The target is a bacterial DUF2283 domain-containing protein, possibly one domain of a longer chain, and the binder is a nanobody (VHH).

Target sequence: MIYDHEANIICLEVAKGKIHNAKEFGNFIIHISKAGKPILIEILDGSKFIGQMDKVKKIKKFSEEIATAS

Starting nanobody: EVQLVESGGGLVQAGGFLRLSCELRGSLDRLVGMAWFRQAPGKEREFVAGMNYTPEYAEFVKGRFTISRDNAKSTVYLQMSSLKPEDTAIYFCARLAAGFGLGDEDRYAYWGRGTQVTVSS

Structure prediction before any mutation:
Amino acid sequence: MIYDHEANIICLEVAKGKIHNAKEFGNFIIHISKAGKPILIEILDGSKFIGQMDKVKKIKKFSEEIATAS
Amino acid sequence: EVQLVESGGGLVQAGGFLRLSCELRGSLDRLVGMAWFRQAPGKEREFVAGMNYTPEYAEFVKGRFTISRDNAKSTVYLQMSSLKPEDTAIYFCARLAAGFGLGDEDRYAYWGRGTQVTVSS
Repeated sequence: MIYDHEANIICLEVAKGKIHNAKEFGNFIIHISKAGKPILIEILDGSKFIGQMDKVKKIKKFSEEIATAS
Repeated sequence: EVQLVESGGGLVQAGGFLRLSCELRGSLDRLVGMAWFRQAPGKEREFVAGMNYTPEYAEFVKGRFTISRDNAKSTVYLQMSSLKPEDTAIYFCARLAAGFGLGDEDRYAYWGRGTQVTVSS
């Protein structure tokens, strides 16, 4: 997990691979591979979530479960 | 929806000048790492210049190009001078995902459609 202070964005790398596309969901940007696998999640206004590491870890775990189930 | 819109391309004589612009439009209003890539016919796309906090340039730029940004306009500029026929290419603007190095092409999800730069001799 990386926090970009200038942009106020939390970056969560959830898999390895080349990013081909992104989808926006509210304060989240989900960067995906060509096959649709989540690679990286940007959380906008990340300072609101910085004290909520449990939620961030659950988002990563959920993305990994989606990737393995498909 | 996030969009990158390039402008400023065109035809110029060798030794000439062009200023490319890339505007970040949509719900994402924060510039992160922004970069210019180029692709000449029959060649692979290559990094030209990028900027997060400080500018970085490909070796072939040799001080001829200057990257800058205007955060209030969500816009990145590439001032090109001393242009050569070898600089002829489609120039693409791209947004780097936060927290990564500017040269990591695999970390850019948002790309502009490109703007043609043609330098005649």

The target's site consists of strands and adjoining loops, where hydrophobic residues (I9, C11, I19, I29, L40, L44) mix with acidic ones (D4, E6, E13, E24, E42, D45). All structures and effects on binding here are computed, and none is measured. Numbering runs sequentially along each chain, without an antibody scheme. Every edit is in the binder, and each mutant is compared with the parent, the best design so far.

The first mutant carries A98Y, G99Y and F100S in CDR3, and predicted affinity decreases. Neither it nor the starting design settles into a reliable pose, so contacts cannot explain the difference.

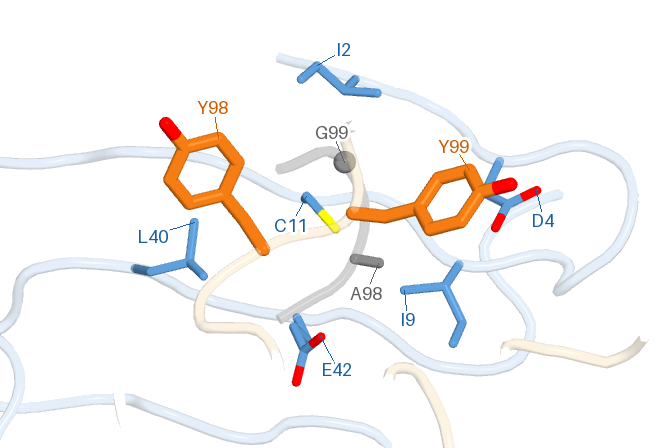
A98Y and G99Y near target D4, I9, C11, L40 and E42, with old side chains gray, new ones orange and target residues blue. Only one of the repeated predictions is pictured each time, with dashes for its possible hydrogen bonds; only those that persist from model to model count as bonds in the text.

L28F and V32A in CDR1, with A98V and D106Y in CDR3, bring a predicted gain, and this mutant becomes the parent. A defined pose appears. Binder F28 lies against target E24, I29 and L44, V98 meets target D4, and A32 makes only glancing contacts. Binder Y106 rests on target K18 and forms a backbone-to-backbone hydrogen bond with I19. The added hydrophobic surface plausibly helps, though no edit is isolated.

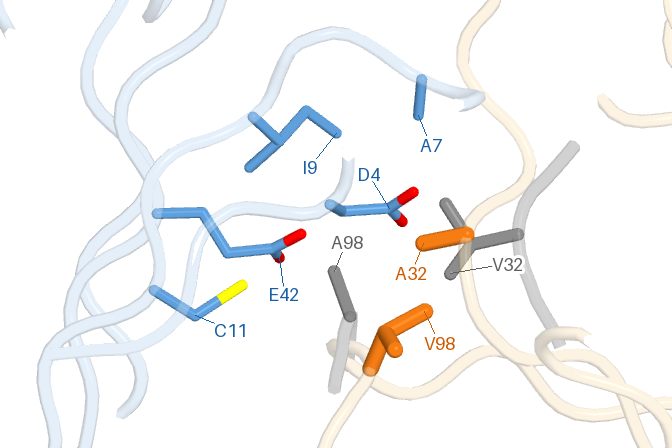
A98V and V32A beside target D4, A7, I9, C11 and E42.

Pairing L31G in CDR1 with Y110F in CDR3 is predicted to be harmful. In the parent, binder L31 has no consistent contact, while Y110 covers target A22 and I29. The mutant's pose is uncertain, and those contacts offer no clear reason why.

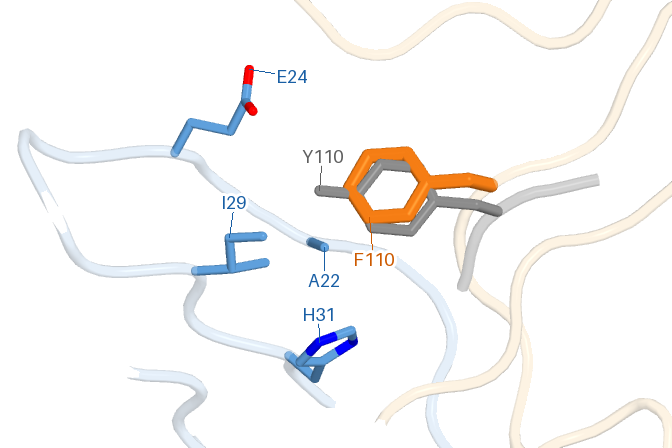
Y110F with target A22, E24, I29 and H31.

With F28S and Y106K, predicted affinity decreases sharply. Two aromatic rings go at once, one from target E24, I29 and L44 and the other from K18, and the pose becomes unreliable. Serine probably covers too little, and lysine may be repelled by target K18.

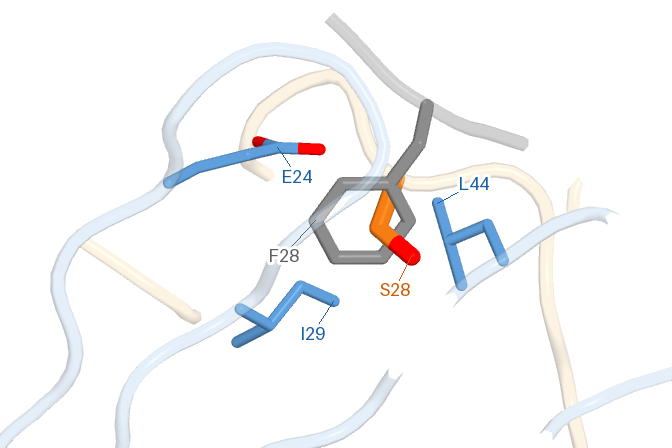
F28S with target E24, I29 and L44.

A mutant combining A32V, R107N (CDR3) and Y110F strongly outperforms the parent in silico and replaces it. Binder F110 adds target E24 to the A22 and I29 contacts, and the restored V32 grazes target A7 and I9. Binder N107 gives up arginine's salt bridge to target E13 and hydrogen bond to the G17 backbone, so these appear dispensable. Target E24 trades binder S27 and F28 for V2, whose backbone hydrogen-bonds to it. Y110F has now featured in both a loss and a gain, so its companions seem to matter.

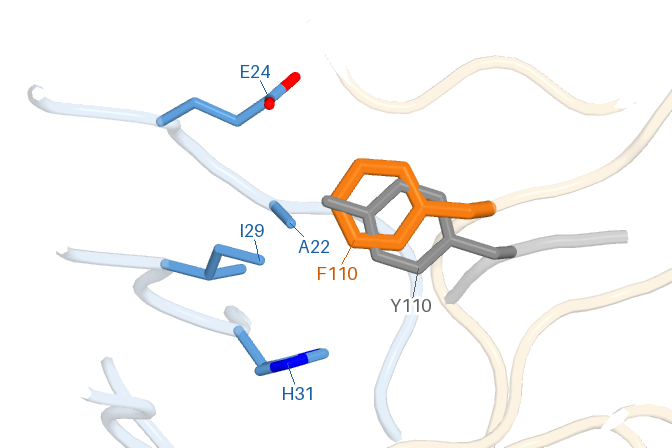
Y110F among target A22, E24, I29 and H31.

D29Y in CDR1 together with Y106K gives a large predicted loss. Binder D29 sits near the like charge of target D45, yet this mutant removes that acid and has no dependable pose. Losing the Y106 ring from target K18 and H20 may outweigh any relief, or tyrosine may fit poorly at 29.

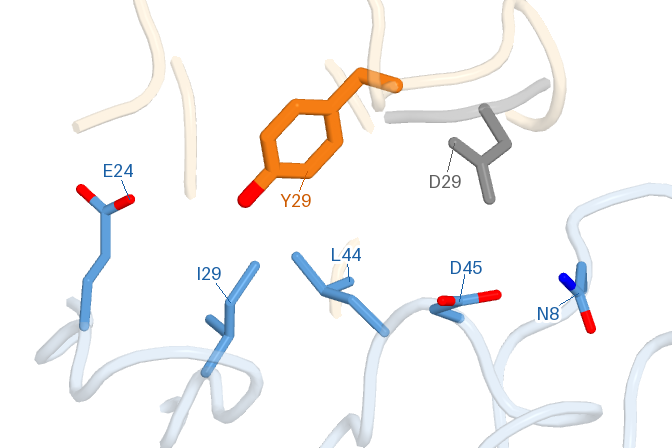
D29Y laid onto the parent's pose, near target N8, E24, I29, L44 and D45.

L31G with Y53K in CDR2 leaves predicted affinity about unchanged, and the parent stays. Binder K53 replaces tyrosine's hydrogen bond to target D4 with a salt bridge and still touches E6. Binder position 31 only skims target E6 and A7 with either residue. The polar exchange may be roughly even.

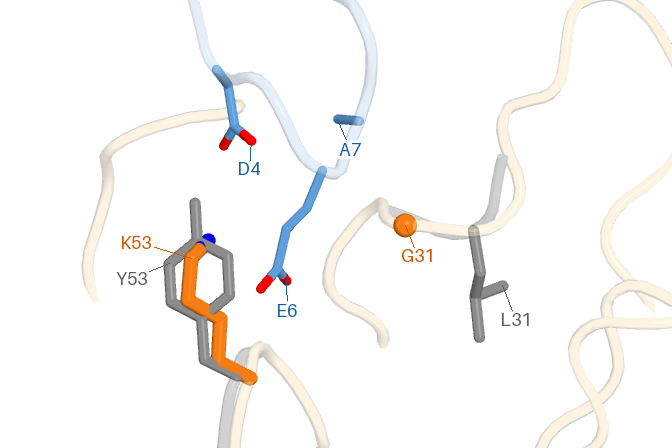
Y53K and L31G beside target D4, E6 and A7.

Y53A, with Y106F, Y108E and A109L in CDR3, underperforms badly in silico. No trustworthy pose remains. Alanine cannot reproduce the Y53 hydrogen bond to target D4, and leucine may crowd the spot where binder A109 meets target N21 and A22. Binder Y108 only brushes target I19 in the parent.

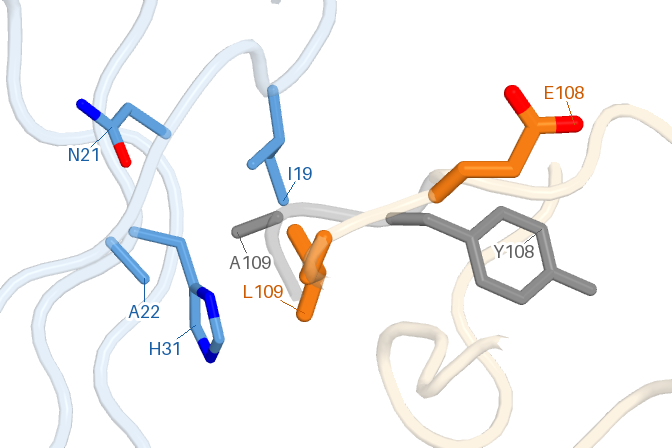
A109L and Y108E near target I19, N21, A22 and H31.

The CDR3 edits R95F, V98W, A109S and F110M are predicted to be very harmful. In the parent, binder R95 forms a salt bridge with target E42, while V98 nestles among D4, I9, C11 and E42 and hydrogen-bonds to E42 through its backbone. The mutant cannot be placed reliably. Likely causes include the lost charge, an oversized tryptophan and the missing F110 ring.

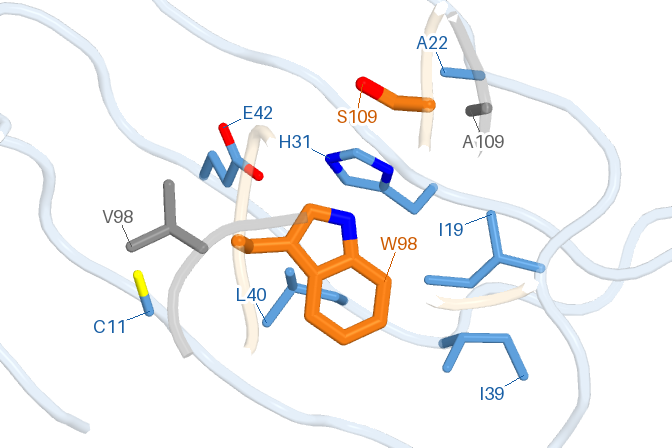
V98W and A109S laid onto the parent's pose, near target C11, I19, A22, H31, L40 and E42.

Predicted affinity falls steeply with Y106F and N107L. The pose is again unresolved, although phenylalanine could in principle keep the ring contacts with target K18 and H20 and the backbone bond to I19. Binder N107 hardly reaches target I19, so the contacts leave this loss unexplained.

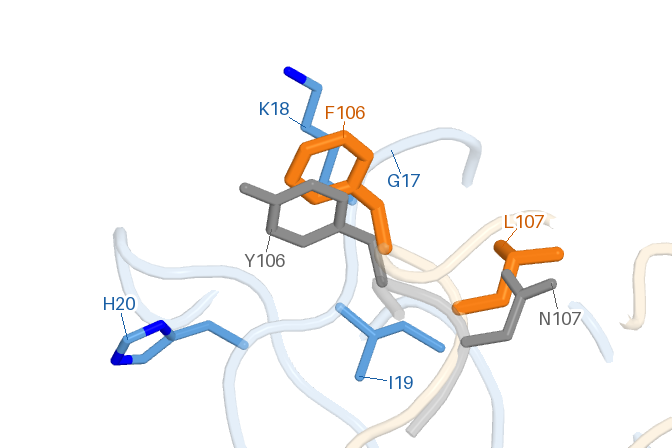
Y106F and N107L beside target G17, K18, I19 and H20.

F28L, Y53S, L96S (CDR3) and Y108F produce a large predicted loss. Binder L28 meets target I29, whereas F28 met L44. Binder S53 abandons target D4 and E6, S96 loses a faint contact with E42, and F108 changes little. Binder V2 also leaves target E24. New contacts, including a hydrogen bond from binder S27 to E24, apparently fail to compensate.

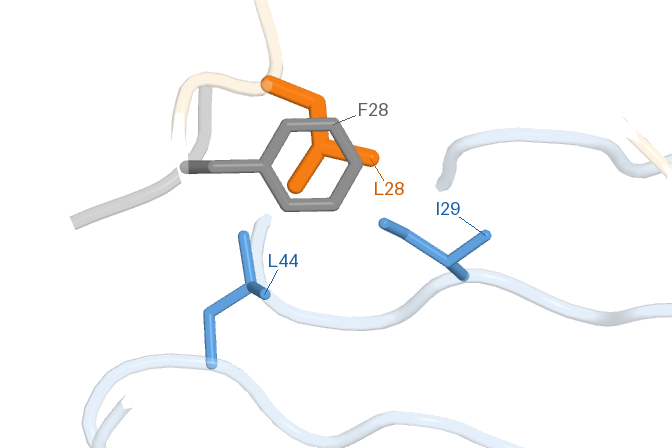
F28L with target I29 and L44, the parent laid onto the mutant's pose.

With D29N and L31G, predicted affinity increases, and both edits are carried forward. Neutral binder N29 lightly touches target I29 and L44, and the like-charge pairing with D45 disappears. Binder G31 stays marginal, as leucine was. Binder F28 now reaches target D45, and framework R69 and K73 engage target E6, while binder R30 loses its contacts around target H5 to N8. Relief of repulsion is a reasonable explanation, but glycine may also help reshape the loop.

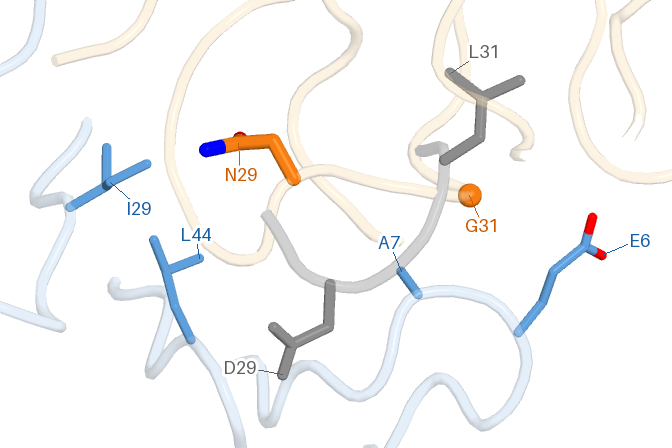
D29N and L31G near target E6, A7, I29 and L44, the earlier parent laid onto the mutant's pose.

The mutant bearing F28L, Y106D and N107Y falls far short of the parent in silico. Binder L28 again meets target I29, leaving L44 and D45. Binder D106 keeps target K18 and the backbone bond to I19 but loses H20, while Y107 gains L40. Both framework salt bridges to target E6 vanish, so the loss may be spread across the interface.

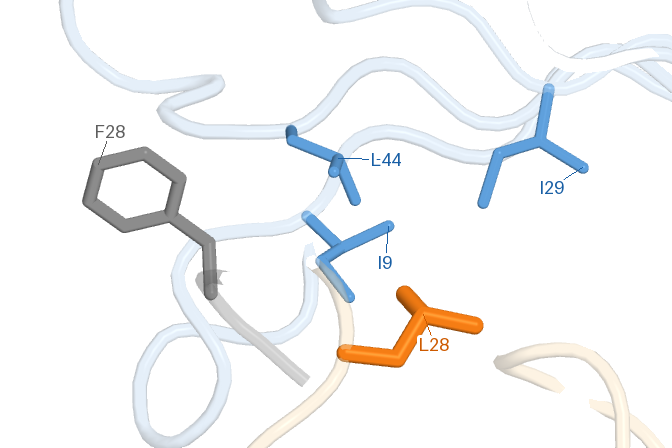
F28L with target I9, I29 and L44, the parent laid onto the mutant's pose.

Y53K, joined by G101S and G103L in CDR3, is predicted to be harmless but no improvement, so the parent stands. Binder K53 adds salt bridges to target D4 and E6 where tyrosine simply leans on E6. Binder positions 101 and 103 make no lasting contact before or after. The cost of stripping water from the charges may offset their attraction.

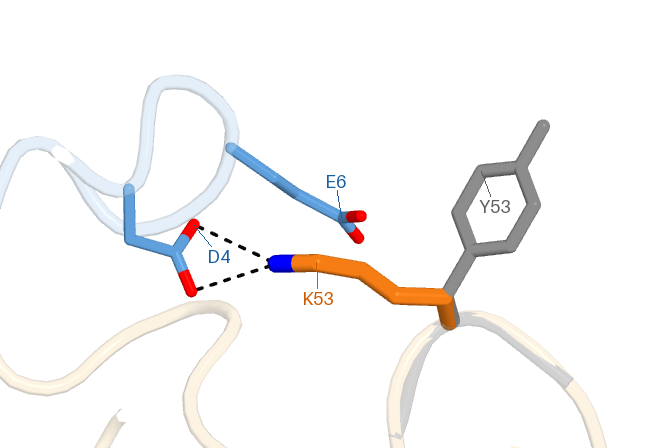
Y53K with target D4 and E6.

Y53R, Y106D, N107Y and F110Y together decrease predicted affinity. Binder R53 bridges to target D4 and E6, but R69 loses its own bridge to E6. Binder Y110 gains a hydrogen bond to target E24 and drops H31, D106 drops target H20, and Y107 stays peripheral. The new polar bonds seem not to repay the lost contacts.

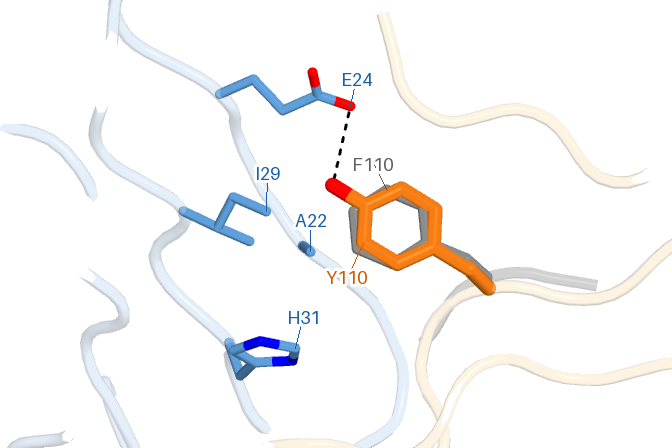
F110Y with target A22, E24, I29 and H31.

A large predicted loss follows S27L in CDR1 and F100W. Locally, both add contact: binder L27 lies against target I29 and L44, which serine scarcely engaged, and W100 adds I39 to phenylalanine's E13, I19 and L40. However, binder F28 leaves target D45, and R69 and K73 lose contacts with E6. The extra bulk may shift the whole nanobody.

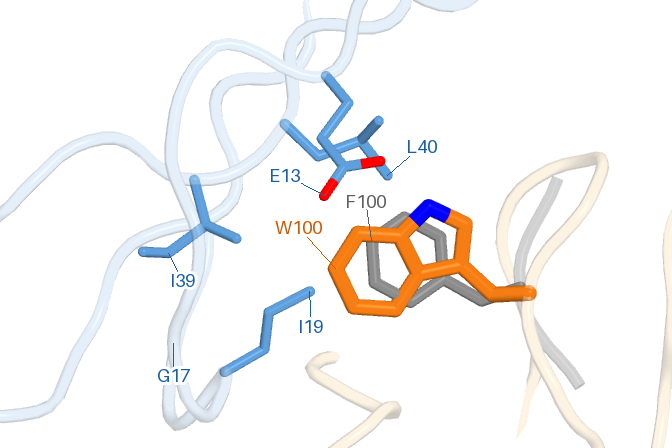
F100W with target E13, G17, I19, I39 and L40.

F28G, Y53R, Y106E and N107D are predicted to be strongly harmful. Binder G28 only grazes target L44 and D45, which the ring covered, and V98 loses its packing against target E42. Binder E106 keeps the backbone bond to target I19 but loses H20, and D107 remains peripheral. Salt bridges from R53 to target D4 and E6 do not rescue the mutant.

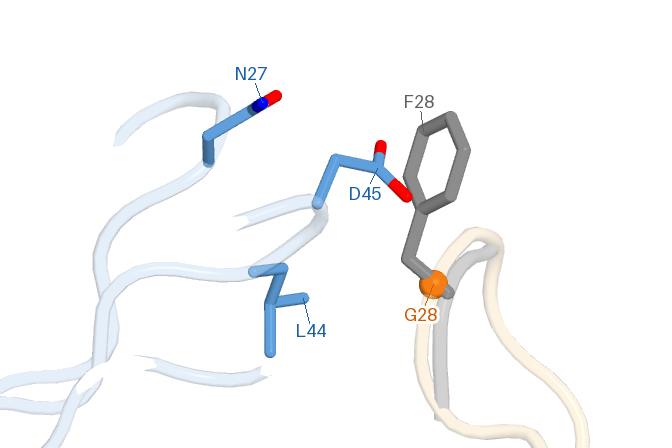
F28G with target N27, L44 and D45.

The best design overall is the parent established by D29N and L31G. It differs from the start by L28F, D29N, L31G, A98V, D106Y, R107N and Y110F, has a confidently modelled interface, and far outperforms the start in silico.

Final nanobody: EVQLVESGGGLVQAGGFLRLSCELRGSFNRGVGMAWFRQAPGKEREFVAGMNYTPEYAEFVKGRFTISRDNAKSTVYLQMSSLKPEDTAIYFCARLAVGFGLGDEYNYAFWGRGTQVTVSS

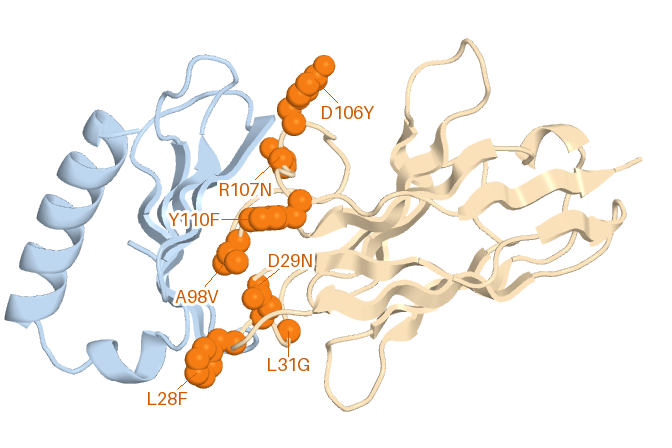
The final complex, with the target pale blue, the binder pale orange and side chains that differ from the start as orange spheres.

The predictions favor an interface carried mainly by CDR3. It has a compact valine at binder 98 against target D4, I9, C11 and E42, phenylalanine at 100 over target E13, I19 and L40, and phenylalanine at 110 over target A22, E24, I29 and H31. Tyrosine at binder 106 covers target K18 and H20 while its backbone pairs with I19, and small alanines at binder 97 and 109 fit against target H31 and N21/A22. In CDR1, the preference is for phenylalanine at 28 on target L44 and D45, with a neutral asparagine at 29. Binder R95 answers the charge of target E42, R69 and K73 answer E6, and the V2 backbone bonds to E24, although binder E1 remains near that like charge.

The predictions argue against replacing binder F28 or Y106, enlarging 98, 100 or 109, or leaving an acid beside target D45. Extra salt bridges from binder 53 accompany no predicted gain. Because every mutant combines edits, these preferences are inferences from recurring patterns and modelled contacts.